# Interface changes in an antibody Fv against acyl carrier protein

The target is a bacterial acyl carrier protein, a small acidic protein that carries intermediates in fatty acid synthesis. The site spans helices and loops, combining a hydrophobic patch with surrounding carboxylates.

Target sequence: MFEKIRAIIADKLSVNEDEITMETAFIDDLNADSLDIVELIMALEDELDMEIADEDAEKFVTVGDVVEYIKEHKGE

Starting Fv: VH: QVQLVQSGAEVKKPGASVKVSCKASGYTFTSYLLHWVRQAPGQGLEWMGYIYPGSGITKYNEKFRGKATMTSDTSASTAYMELSSLRSDDTAVYYCARLPFFGGSRGYWGQGTTVTVSS VL: DIVMTQSPSTLSASVGDRVTITCKASQDVSRFLAWYQQKPGKAPKLLISDASTLQSGVPSRFSGSGSGTEFTLTISSLQPDDFATYFCQQYLRYPQTFGQGTKLEIK

All structures and outcomes here are computed from models of the binding interface, not measured. Numbering is sequential along each chain and follows no antibody scheme. Antibody residues are marked heavy or light, and unmarked residues belong to the target. Each mutant is made from, and compared with, the working design, which is the best so far.

## Heavy CDR1 and the rim

The first mutant carries Y to E at heavy position 32 and Y to M at light position 94. Its predicted affinity is far lower than that of the starting design. Heavy Y32 originally lies against target E58 and K59, and light Y94 against I27. The mutant has no reliable pose, but losing both rings and placing an acid beside E58 are plausible costs.

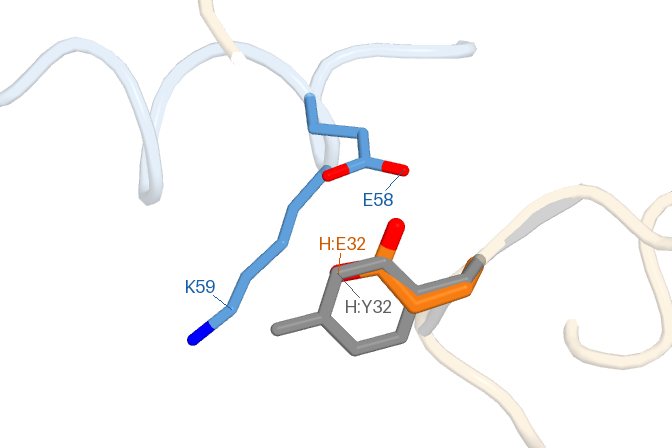
Y to E at heavy position 32 is overlaid on the earlier pose near E58 and K59, with the old side chain gray, the new one orange and target residues blue. Each close-up shows one of several predicted models, with close polar atoms joined by dashes; only those that persist from model to model count as bonds in the text.

With R to Y at heavy position 106 and R to M at light position 31, we expect weaker binding. Heavy Y106 gains packing against E58 where the arginine has no steady contact, while light M31 loses a glancing contact with V38. These contacts do not explain the decline, though removing two positive charges may reduce attraction to the acidic target.

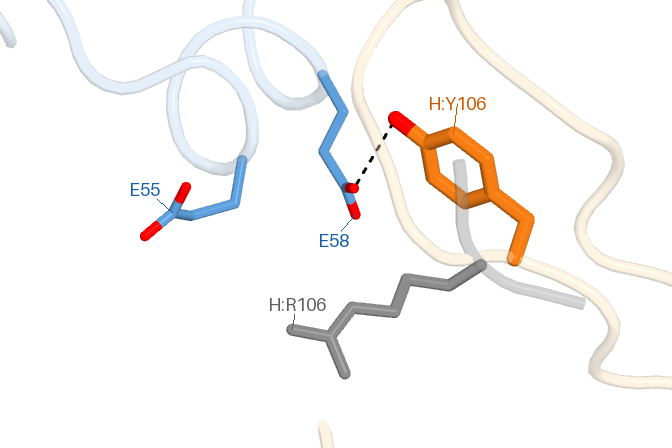
R to Y at heavy position 106 is shown with target E55 and E58.

## Heavy CDR3 and its neighbouring loops

The mutant bearing F to T at heavy position 101 and F to P at heavy position 102 is predicted to stick far worse. The original rings together cover I37, V38, I41, A57 and E58. No dependable pose emerges, possibly because the loop has no large side chain left to cover this patch.

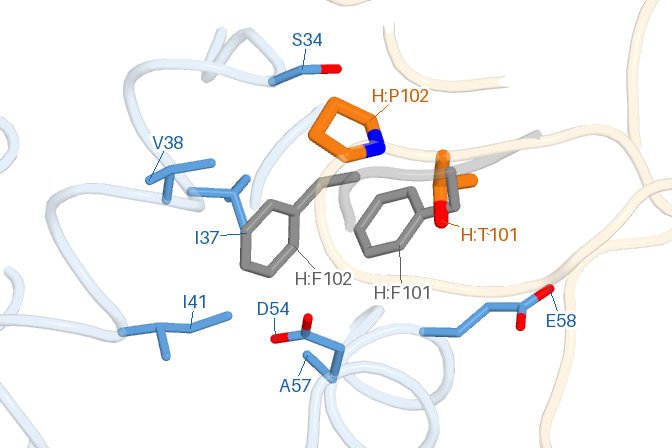
F to T at heavy position 101 and F to P at 102 are overlaid on the earlier pose near target I37, V38, I41 and A57.

Given S to Q at heavy position 31, K to Q at heavy position 59 and F to N at heavy position 101, the modelled hold loosens sharply. In the working design, heavy S31 touches target K59, heavy K59 meets I27 and forms a salt bridge with D28, and heavy F101 rests on I37, A57 and E58. Glutamine cannot keep that salt bridge, but an uncertain pose leaves each change's share unresolved.

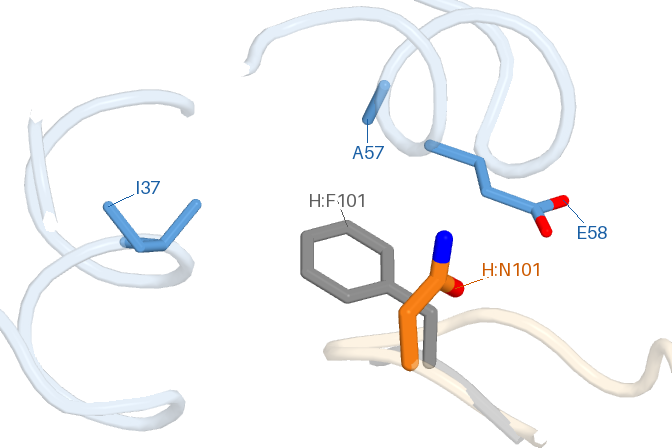
F to N at heavy position 101 is overlaid on the earlier pose near target I37, A57 and E58.

For G to R at heavy position 103 with F to L at light position 32, computed affinity is far lower. Heavy G103 only grazes D54, whereas light F32 covers S34, L35 and V38. The mutant cannot be placed with confidence, and leucine may be a poor substitute for the broad ring on this helix.

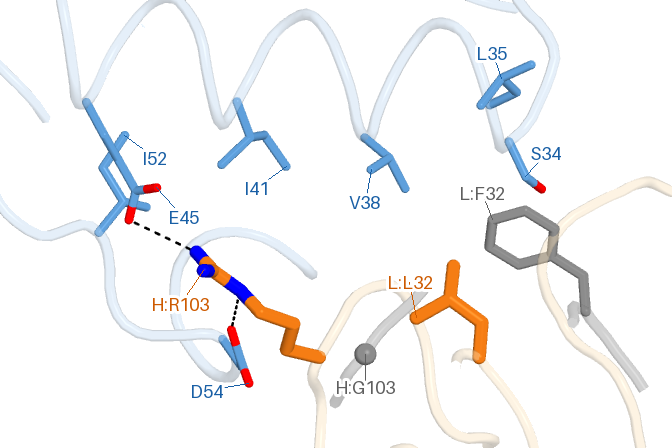
G to R at heavy position 103 and F to L at light position 32 are shown with target S34, L35, V38 and D54.

With R to K at heavy position 98 and F to L at light position 32, we expect much weaker binding. This mutant alters both the ring on the helix and the arginine that pairs with E58, and its pose is unresolved. Lysine keeps the charge but lacks arginine's reach, so either change could contribute.

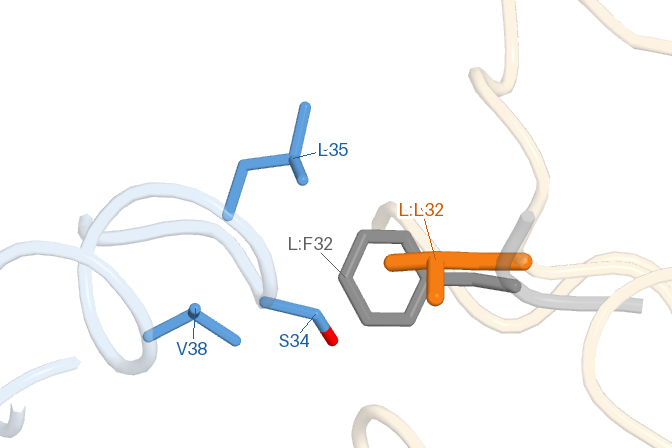
F to L at light position 32 is shown with target S34, L35 and V38.

The mutant bearing F to K at heavy position 101 and F to L at light position 32 is predicted to bind far worse. Two rings that pack against the target disappear, and no trustworthy pose remains. All three mutants with light L32 fare badly, which casts suspicion on it, although none tests it alone.

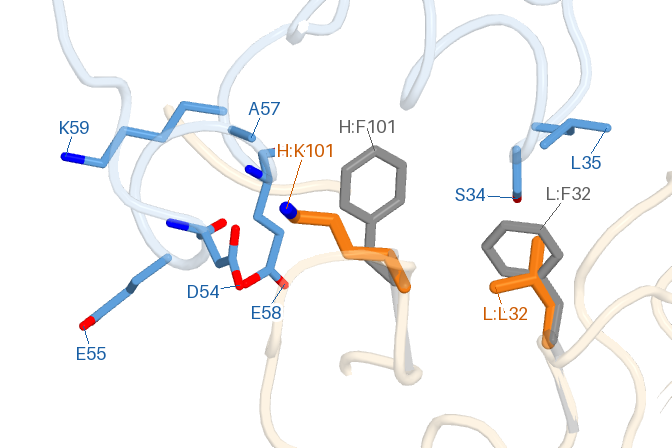
F to K at heavy position 101 and F to L at light position 32 are overlaid on the earlier pose near target S34, L35, A57 and E58.

Given F to P at heavy position 102 and G to F at heavy position 103, the modelled hold tightens. The ring effectively moves one place along the loop. Heavy F103 takes over V38, I41 and A57 and packs against D54, which the glycine only grazes, while heavy P102 settles on S34. The wider coverage probably explains the gain, and both changes enter the working design.

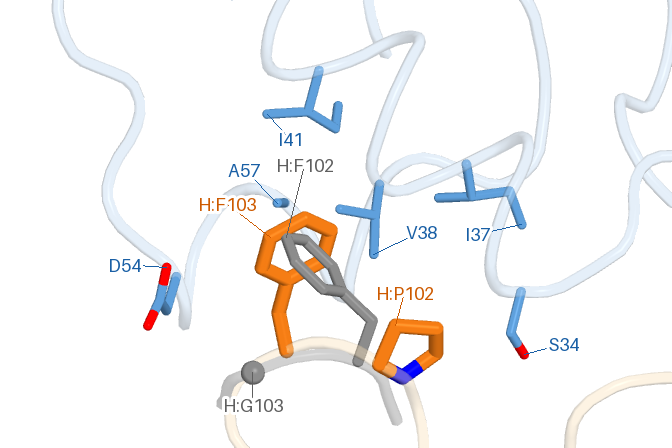
F to P at heavy position 102 and G to F at 103 are shown with target S34, V38, I41, D54 and A57.

## Heavy CDR2 and the hydrophobic patch

For S to N at heavy position 31 with Y to H at heavy position 52, predicted affinity is far lower. Heavy N31 still touches target K59. Heavy H52 keeps V61 but loses the tyrosine's packing and hydrogen bond with D65, suggesting that the shorter side chain cannot reach this carboxylate.

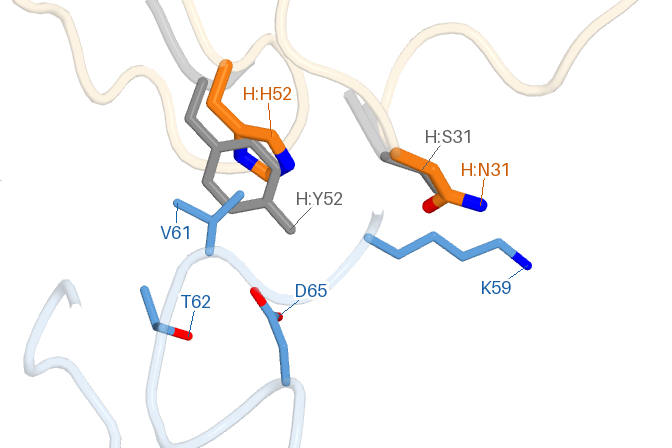
S to N at heavy position 31 and Y to H at 52 are shown with target K59, V61 and D65.

With F to H at heavy position 103 and Y to G at light position 94, we expect much weaker binding. A more polar ring replaces the one on V38, I41 and A57, and glycine removes a side chain lying on I27. The pose is uncertain, but lost hydrophobic contact is a likely cause.

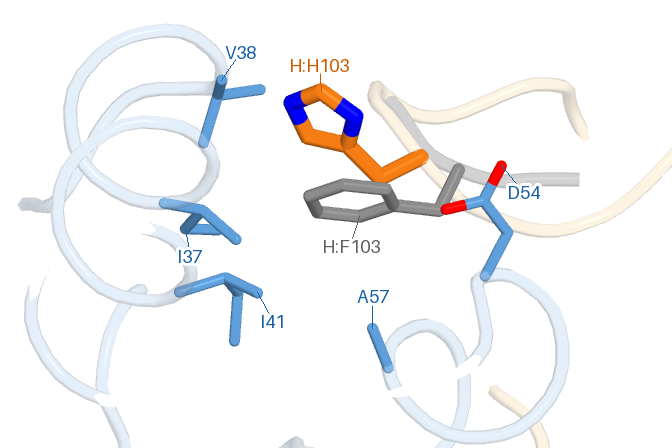
F to H at heavy position 103 is overlaid on the earlier pose near target V38, I41, D54 and A57.

The mutant bearing G to K at heavy position 54 and G to A at heavy position 107 is predicted to stick better. Neither glycine has a steady target contact, nor does heavy A107, but heavy K54 forms salt bridges with D65 and E68. Elsewhere, heavy Y32 gains a hydrogen bond to E58 as heavy R98 loses its salt bridge there, and heavy F101 and heavy P102 reach I27 and I37, respectively. The new charge pairing is the likeliest benefit, and both changes are kept.

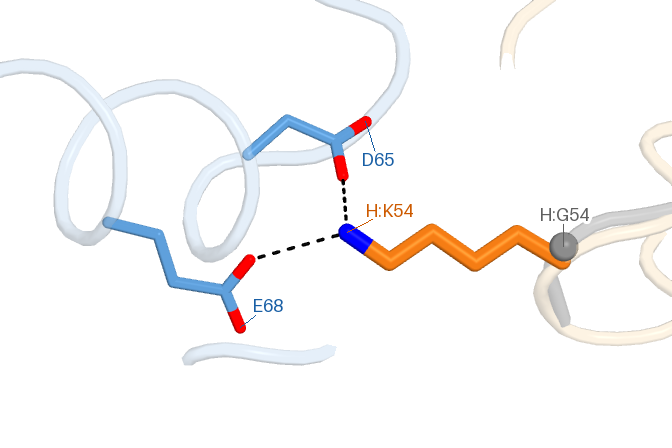
G to K at heavy position 54 is shown with target D65 and E68.

## The surfaces around target S34 and E58

Given L to E at heavy position 33, F to Y at heavy position 101 and Y to E at light position 91, the modelled hold loosens greatly. The antibody adopts a different pose. Heavy E33 leaves V61 and hydrogen-bonds to S34, close to the like charge of D33. Heavy Y101 trades I27, I37 and E58 for S34, while light E91 loses the backbone hydrogen bond to S34 and only brushes L35. Two added acids probably suit this surface poorly.

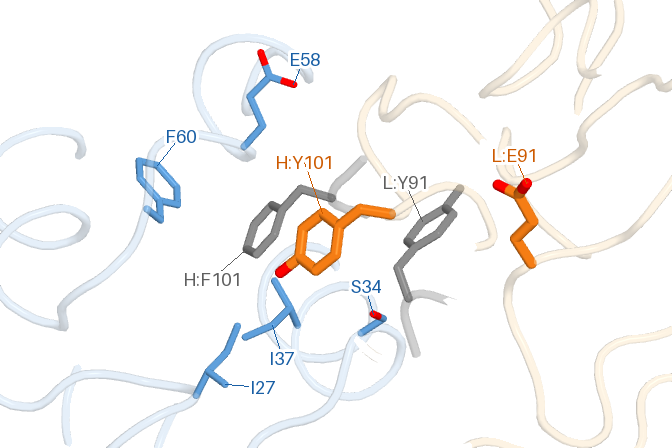
F to Y at heavy position 101 and Y to E at light position 91 are shown with target I27, S34, I37 and E58.

For G to D at heavy position 104, R to G at light position 31 and F to H at light position 32, computed affinity is far lower. Heavy G104 and light R31 only skim E58 and V38, respectively, while light F32 lies on the helix. No clear pose forms, perhaps reflecting an acid near E58, a lost positive charge or a more polar ring.

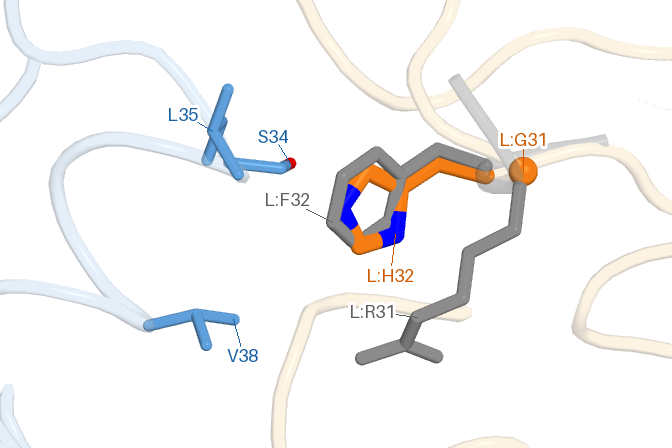
R to G at light position 31 and F to H at 32 are overlaid on the earlier pose near target S34, L35 and V38.

With P to F at heavy position 102, F to G at heavy position 103 and Y to F at light position 94, we expect binding about on par with the working design. Heavy F102 adds I27, D33 and a backbone hydrogen bond to S34, heavy G103 gives up most of the patch, and light F94 keeps I27. The heavy R98 salt bridge returns, but heavy Y32 loses its hydrogen bond to E58, heavy Y52 its contact with T62 and heavy F101 its contact with I37. Gains and losses appear to cancel, and the changes are not kept.

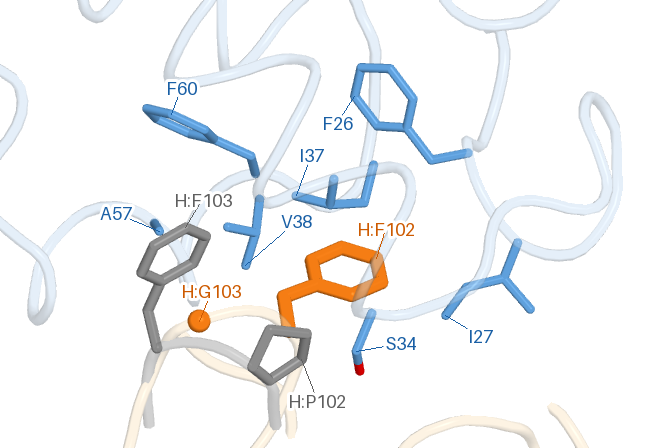
P to F at heavy position 102 and F to G at 103 are shown with target I27, S34, I37 and V38.

The mutant bearing Y to S at heavy position 32 and R to Y at light position 93 is predicted to bind far worse. Serine is probably too small to reproduce the contacts of heavy Y32 with E58 and K59, and tyrosine cannot replace the salt bridge from light R93 to D33. The model finds no convincing pose.

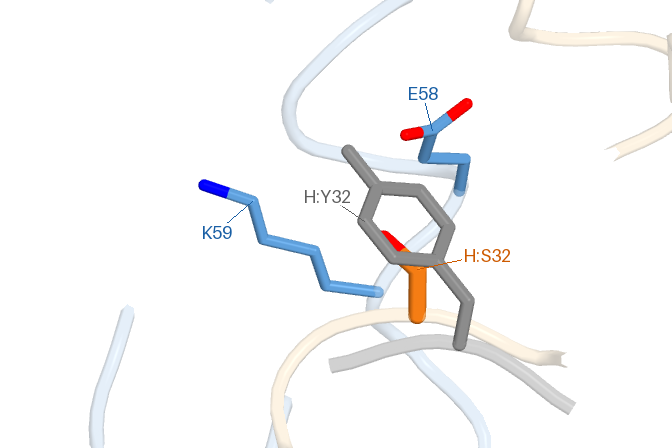
Y to S at heavy position 32 is shown with target E58 and K59.

Given S to T at heavy position 55, F to S at heavy position 101 and S to H at light position 30, the modelled hold tightens. Light H30 makes a new contact with L35, while heavy position 55 has no steady contact before or after. Heavy S101 gives up I27 and I37 and only grazes E58, which regains its salt bridge with heavy R98 and loses its hydrogen bond with heavy Y32. The gains may outweigh the lost ring because heavy F103 still covers the patch. All three changes are kept.

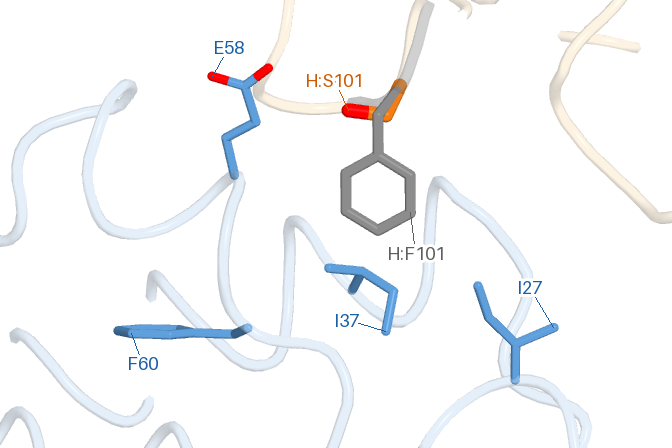
F to S at heavy position 101 is shown with target I27, I37 and E58.

For P to Y at heavy position 102 with F to L at heavy position 103, predicted affinity is lower. Heavy Y102 adds I41, A57 and E58 to the proline's contacts and hydrogen-bonds to the backbone of A57 and F60. However, heavy L103 loses I37, A57 and E58, and the heavy R98 salt bridge breaks. The added contacts apparently fail to compensate.

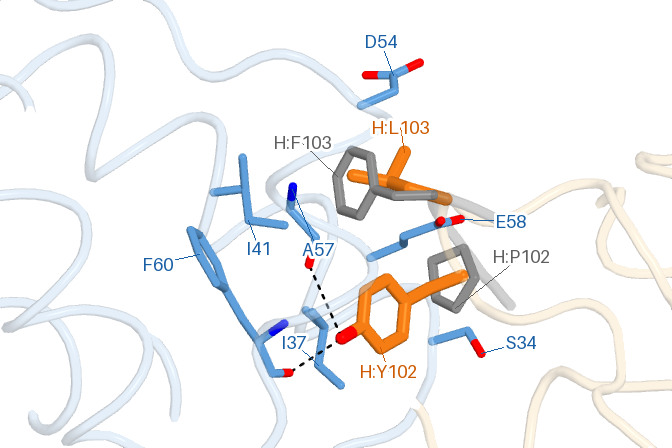
P to Y at heavy position 102 and F to L at 103 are shown with target I37, I41, A57, E58 and F60.

## The whole interface

The best design overall carries heavy K54, T55, S101, P102, F103 and A107, together with light H30. It is predicted to bind far better than the starting design, and its interface is modelled with confidence.

Final Fv: VH: QVQLVQSGAEVKKPGASVKVSCKASGYTFTSYLLHWVRQAPGQGLEWMGYIYPKTGITKYNEKFRGKATMTSDTSASTAYMELSSLRSDDTAVYYCARLPSPFGSRAYWGQGTTVTVSS VL: DIVMTQSPSTLSASVGDRVTITCKASQDVHRFLAWYQQKPGKAPKLLISDASTLQSGVPSRFSGSGSGTEFTLTISSLQPDDFATYFCQQYLRYPQTFGQGTKLEIK

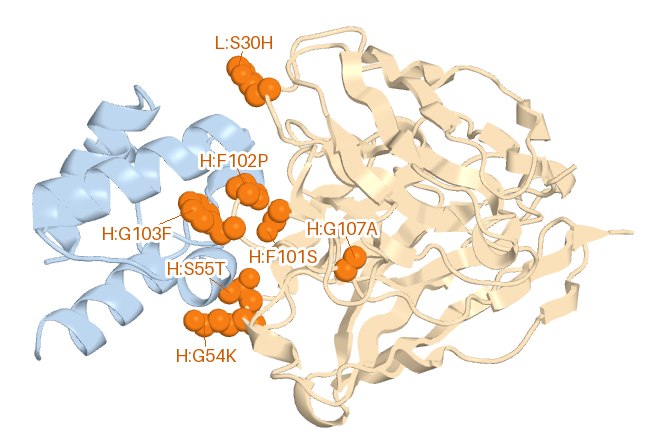
The final complex is shown with the target pale blue, the antibody pale orange and side chains that differ from the start as orange spheres.

The predictions favor an aromatic ring from heavy CDR3 on the patch formed by I37, V38, I41 and A57. Heavy F103 beside heavy P102 supplies it, and with that pair present, heavy position 101 can be small. Further packing comes from light F32 and light H30 around L35, heavy Y32 on E58 and K59, heavy L33 on V61 and an aromatic residue at light position 94 on I27.

Around this core, the models favor positive charges and hydrogen-bond donors facing the target's acids: heavy K54 at D65 and E68, heavy Y52 at D65, heavy K59 at D28, heavy R98 at E58 and light R93 at D33. The backbone at light positions 91 and 92 holds S34. Because every mutant combines changes, these individual roles remain inferences. The predictions disfavor adding acids, removing positive charges at the site, and replacing contacting rings with smaller or more polar side chains unless another ring covers the same surface.